Fitting a minibinder to a bacterial four helix bundle protein

How does a small helical binder grip a surface that is part helix and part loop? This site on a bacterial four helix bundle protein mixes aromatic rings, charged side chains and exposed backbone, so a partner must cover greasy patches while satisfying the polar groups between them.

The target sequence is: MNKSINDLEIYREAMRIGEVIWDLVADWPFFAKDTVGRQVVRAADSIAANLSEGYGRYHFKENQKFCYYSRGSAQETQTWIEKSVRRNLIPDDAARDLYCDLDTFMKRLNAYIRSIGPVDSDTND

The starting minibinder, 67 residues long, is: MKTKKEKLKELFQQYFAINFEQVLKLEAHFRDDPNFSEKDADRLFRKYKKENAELVRQILEVKKEPD

Structure prediction before any mutation:
Amino acid sequence: MNKSINDLEIYREAMRIGEVIWDLVADWPFFAKDTVGRQVVRAADSIAANLSEGYGRYHFKENQKFCYYSRGSAQETQTWIEKSVRRNLIPDDAARDLYCDLDTFMKRLNAYIRSIGPVDSDTND
Amino acid sequence: MKTKKEKLKELFQQYFAINFEQVLKLEAHFRDDPNFSEKDADRLFRKYKKENAELVRQILEVKKEPD
Repeated sequence: MNKSINDLEIYREAMRIGEVIWDLVADWPFFAKDTVGRQVVRAADSIAANLSEGYGRYHFKENQKFCYYSRGSAQETQTWIEKSVRRNLIPDDAARDLYCDLDTFMKRLNAYIRSIGPVDSDTND
Repeated sequence: MKTKKEKLKELFQQYFAINFEQVLKLEAHFRDDPNFSEKDADRLFRKYKKENAELVRQILEVKKEPD
């Protein structure tokens, strides 16, 4: 319980973002769901999934690697949000909020990554 | 008589417990202090790394052991 990933705000935020994306996509027309929807939901859900994959690993660099994958998924989600706006699938205000949430998430993720392992130089894991 | 694997498990469990609490404190700073800057986070990281240094050193030494 004390060491559950569910107690980390960064993980809760990743999970929340995934749910927001799911709820937006759920009402899209079929063609949009089957194309953009598949991609943005996969990317958004991968943010949290990658965090949990790395969490508590006994190798510092492996934990960090999955955090970088999570950050990459957050960036990809921003790209799909941009495409969704251009295709009139997400309103501008919702997209702006999600984009800002993802930027904030990535800042906090960078801080989390820096908390892992030895001082920044000369680490082997 | 502990194996390399058992030594690493015990050391990482100790490290993880400390790092978990450090992350919770960091998150509280971001949440509760609107003036908490990247420079403030950097100072805190250096402090946490210093606190963890002996345990990290032990982990890295055990990793050098033959299997």

All structures and outcomes here are computed predictions, untested by experiment. Each variant makes one substitution in the parent sequence, meaning the best binder so far.

1. Problem: What does F16H do in the binder's first helix? Solution: It is predicted to be beneficial. Phe16 rests against target Gly56, whereas histidine contacts target Tyr55 and hydrogen-bonds to it. A polar ring may suit that hydroxyl-bearing neighbour, at least in this sequence. His16 joins the parent sequence.

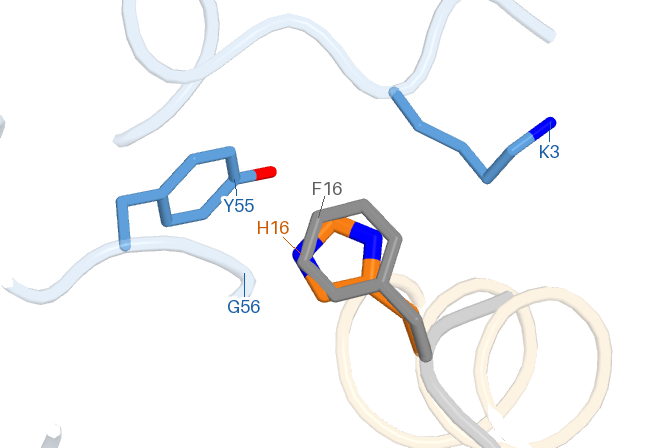
F16H, with the old side chain in gray, the new one in orange, and target Lys3, Tyr55 and Gly56 in blue. Dashes in these pictures mark polar contacts in a single prediction; the text follows the consensus of the predictions, so the two can differ.

2. Problem: How does L24Y, further along that helix, fare? Solution: The modelled interface deteriorates. Leu24 only grazes target Asp7 and Leu8, and with tyrosine the binder has no reliable placement. The larger ring may crowd this edge, and leucine stays.

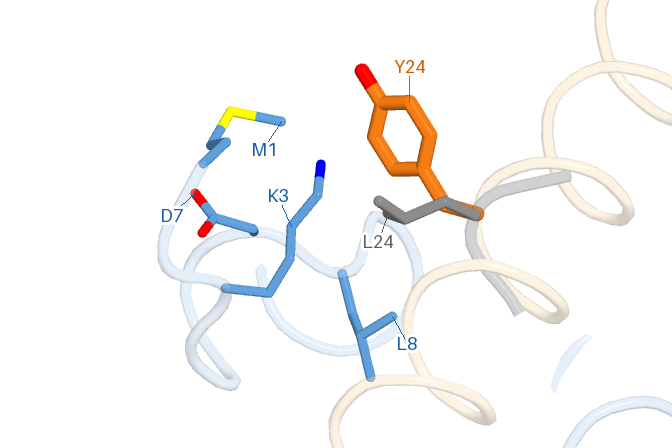
L24Y beside target Lys3, Asp7 and Leu8.

3. Problem: What follows from I59V in the second helix? Solution: The change is predicted to be neutral. Both side chains lean on target Phe60, so isoleucine's extra carbon seems dispensable. The parent sequence keeps Ile59.

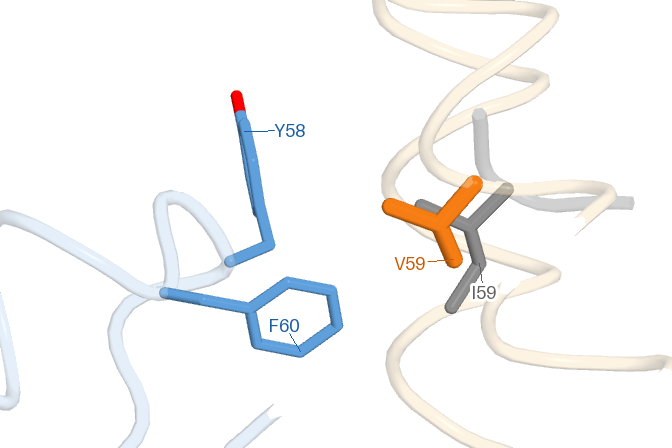
I59V with target Tyr58 and Phe60.

4. Problem: What happens with N19Y, midway along the first helix? Solution: The predicted effect is negative. Asn19 hydrogen-bonds to the backbone of target Ser115, while the tyrosine variant yields no trustworthy complex. Tyrosine is plausibly too long to make that bond, and it is not adopted.

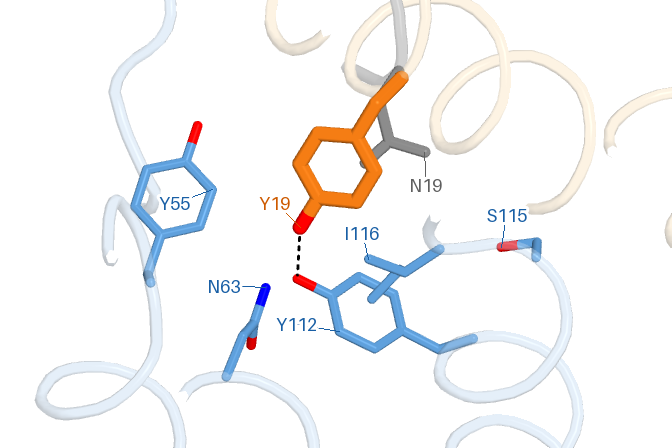
N19Y among target Tyr55, Tyr112, Ser115 and Ile116.

5. Problem: How does the first helix respond to K9W? Solution: The modelled interface holds about level. Binder Lys9 lies against target Tyr58, but tryptophan finds no lasting partner, although binder Gln13 now touches target Met1. Nearby aromatic rings need not pair up. Lys9 remains.

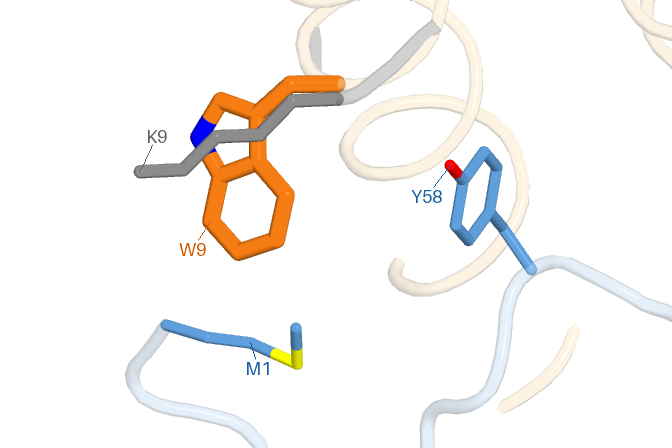
K9W near target Met1 and Tyr58.

6. Problem: What is the effect of E27M in the first helix? Solution: It is predicted to destabilize the complex severely. Binder Glu27 contacts target Leu8 and Glu9 and, despite the like charge, hydrogen-bonds to the backbone of Glu9 and Ile10. Methionine lacks the oxygens that accept those bonds, which probably explains why no dependable binding mode emerges. Glu27 stays.

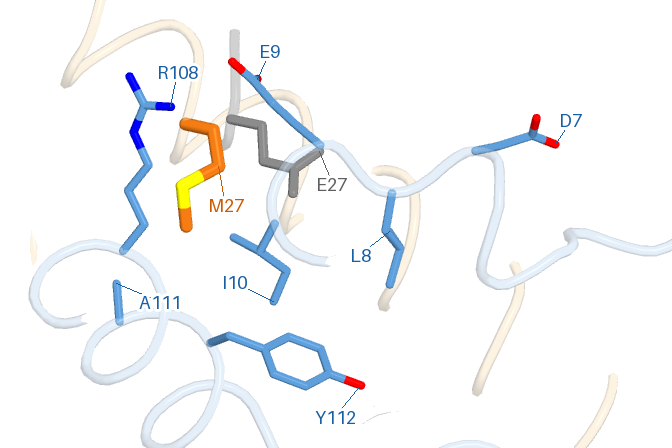
E27M facing target Leu8, Glu9 and Ile10.

7. Problem: Where does A17W, also in the first helix, lead? Solution: This substitution is predicted to be deleterious. Ala17 just brushes target Lys3, and tryptophan settles against it more fully. That added contact does not explain the decline. Alanine is retained.

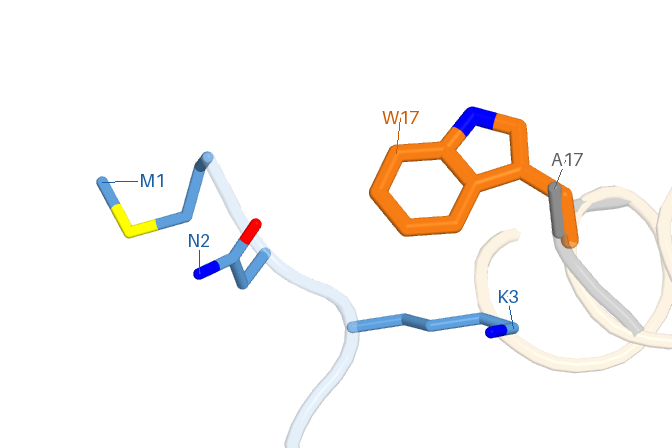
A17W alongside target Met1, Asn2 and Lys3.

8. Problem: What does K9M change? Solution: The predicted effect is negligible. Methionine gives up lysine's contact with target Tyr58 without a steady replacement, while binder Glu38 picks up target Lys107. As with tryptophan, losing the lysine seems to cost little. The parent sequence is unchanged.

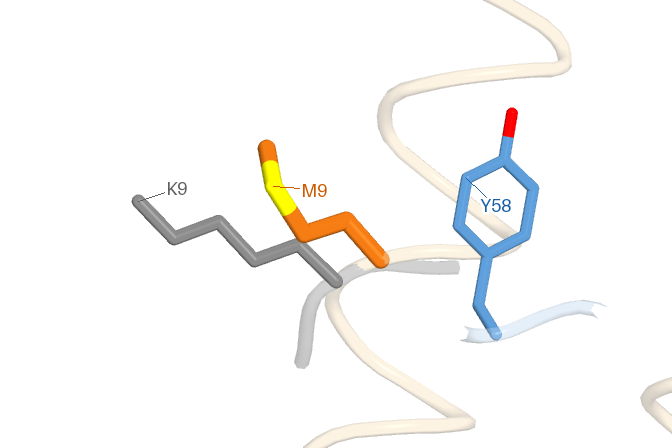
K9M next to target Tyr58.

9. Problem: How does F12Y, which adds a hydroxyl in the first helix, compare? Solution: It is predicted to be neutral. The ring keeps target Tyr58 and Phe60 but trades Gly56 and Arg57 for His59, and binder His16 stops packing against target Tyr55. Either ring appears able to cover this aromatic patch, and Phe12 stays.

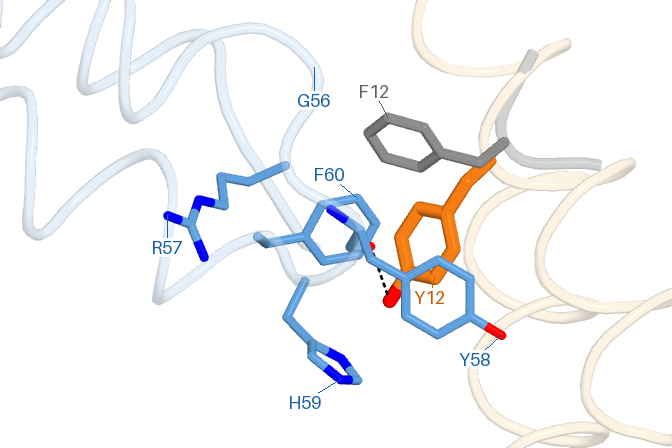
F12Y against the target stretch from Gly56 to Phe60.

10. Problem: What comes of Y15W, one helical turn further on? Solution: The modelled interface neither improves nor deteriorates appreciably. Both rings touch target Phe60, but tyrosine's hydrogen bond to the target Gly117 backbone gives way to packing against Ile116. Binder Phe12 and Glu38 also gain target His59 and Lys107, respectively. New packing may offset the lost bond. Tyr15 is kept.

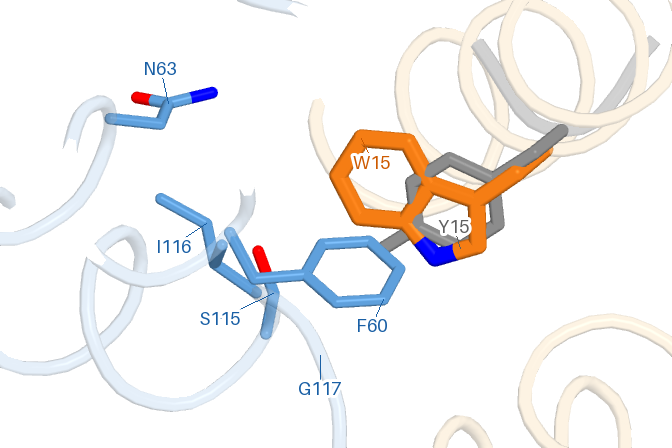
Y15W with target Phe60, Ile116 and Gly117.

11. Problem: What does V23H do in the first helix? Solution: The predicted effect is strongly negative. Val23 nestles against target Leu8 and Tyr112, whereas histidine leaves the binder's position uncertain. A larger, polar ring probably fits this hydrophobic spot poorly. Valine remains.

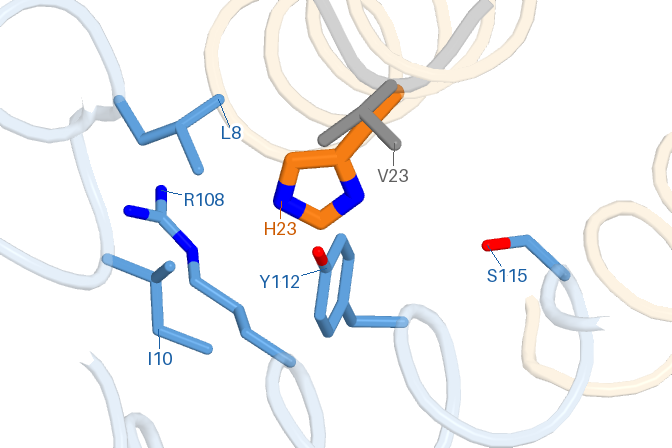
V23H among target Leu8, Ile10 and Tyr112.

12. Problem: How does the charge reversal E27K fare? Solution: The modelled interface deteriorates sharply, and no convincing arrangement is found. Lysine removes the like charge beside target Glu9 but cannot accept hydrogen bonds from the Glu9 and Ile10 backbone. Together with methionine, it suggests that those bonds outweigh the repulsion. Glu27 stays again.

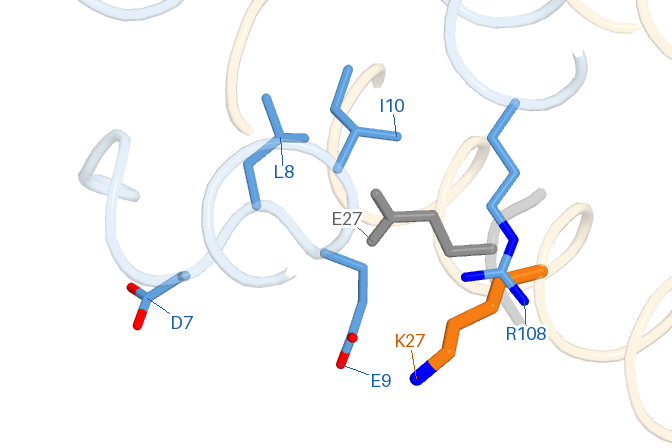
E27K facing target Asp7, Leu8, Glu9 and Ile10.

13. Problem: What happens with N19H? Solution: It is predicted to stabilize the complex greatly. Histidine preserves asparagine's hydrogen bond to the target Ser115 backbone, and also bonds to the serine side chain and packs against it. Its compact ring, with nitrogens that can donate and accept, plausibly fits where tyrosine is too long. His19 enters the parent sequence.

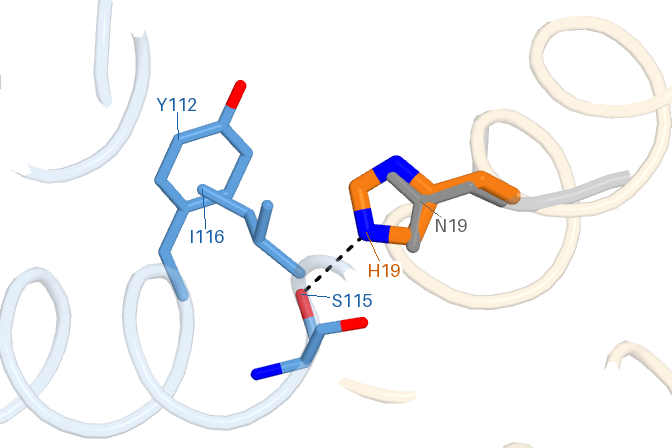
N19H beside target Tyr112, Ser115 and Ile116.

14. Problem: What is the effect of F45I in the second helix? Solution: The modelled interface improves markedly. Both residues contact target Ala111, Arg114 and Ser115, and binder Lys49 even loses its hydrogen bond to the target Gly117 backbone. The contacts do not explain the gain, though a smaller side chain might sit more easily against this helix. Ile45 is carried forward.

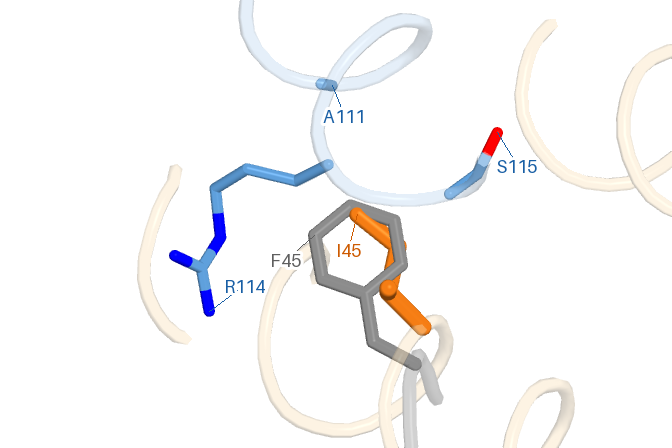
F45I against target Ala111, Arg114 and Ser115.

15. Problem: What follows from L60M, late in the second helix? Solution: The substitution is predicted to be neutral. Binder Leu60 scarcely reaches target Pro118, while the more flexible methionine meets target Phe60. Other binder residues already cover that ring, perhaps leaving little to gain. Leucine stays.

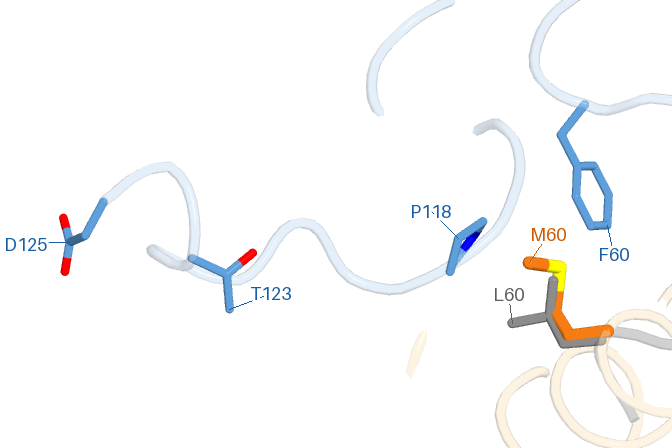
L60M near target Phe60 and Pro118.

16. Problem: How does the neighbouring I59F compare? Solution: Predicted stability is essentially unchanged. Phenylalanine keeps isoleucine's contact with target Phe60 and adds Tyr58, while binder Phe12 gains target Gly56. With valine also tolerated, this position seems to accept hydrophobic residues of several sizes. Ile59 remains.

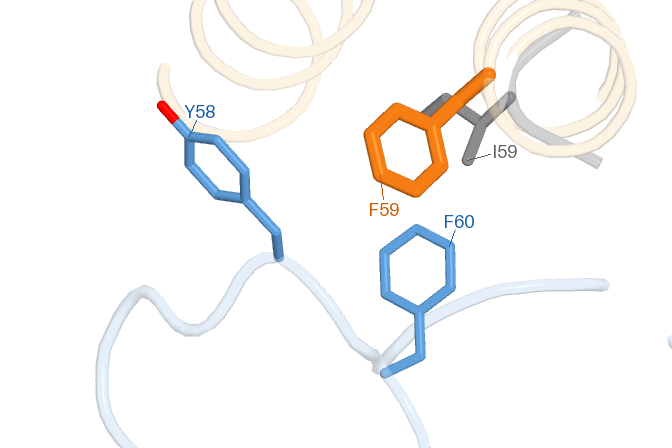
I59F with target Tyr58 and Phe60.

17. Problem: What does the reversal H16F do in the current parent sequence? Solution: Its predicted effect is neutral. Histidine touches target Lys3 and Tyr55 and hydrogen-bonds to the latter, whereas phenylalanine lies against target Gly56 and Tyr58. Histidine's earlier advantage may matter less once binder His19 and Ile45 are present. His16 is retained.

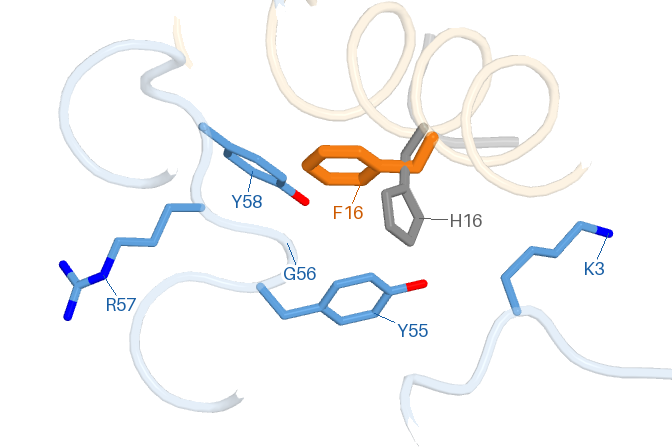
H16F among target Lys3, Tyr55, Gly56 and Tyr58.

The best design overall combines F16H, N19H and F45I. Its interface is modelled with confidence and is predicted to be far better than the starting one.

Its sequence is: MKTKKEKLKELFQQYHAIHFEQVLKLEAHFRDDPNFSEKDADRLIRKYKKENAELVRQILEVKKEPD

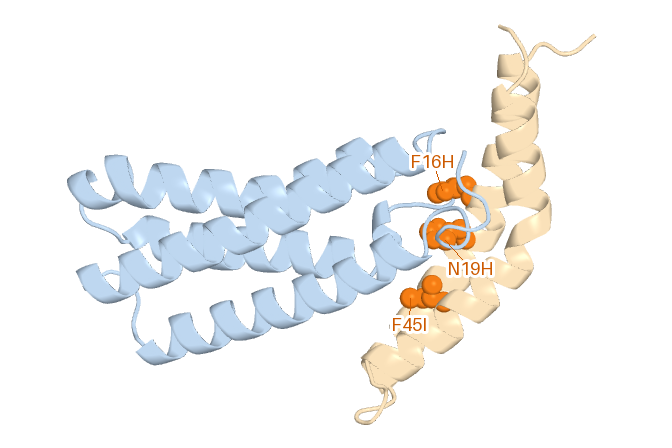
The whole final complex, with the target in pale blue, the binder in pale orange and the side chains that differ from the start as orange spheres.

What does this target want from a binder? The predictions favor well-placed polar groups along its exposed backbone: glutamate at binder position 27 for target Glu9 and Ile10, and histidine at 19 for target Ser115. They also favor compact hydrophobic residues, with valine at 23 against target Leu8 and Tyr112, and isoleucine at 45 against target Ala111, Arg114 and Ser115.

Around target Tyr58 and Phe60, the predictions are more permissive. They accept either ring tried at binder positions 12 and 15, and varied side chains at 9, 59 and 60, while the preference for histidine at 16 depends on context. The modelled salt bridges from binder Arg31 and Asp42 to target Glu9 and Arg114, and the backbone bonds made by binder Lys49, look useful, but no variant tests them directly.

The predictions disfavor tyrosine at binder position 19, a polar ring at 23, and bulky aromatics at the edge positions 17 and 24. They also argue strongly against giving up the carboxylate at 27, even to relieve an apparent charge repulsion.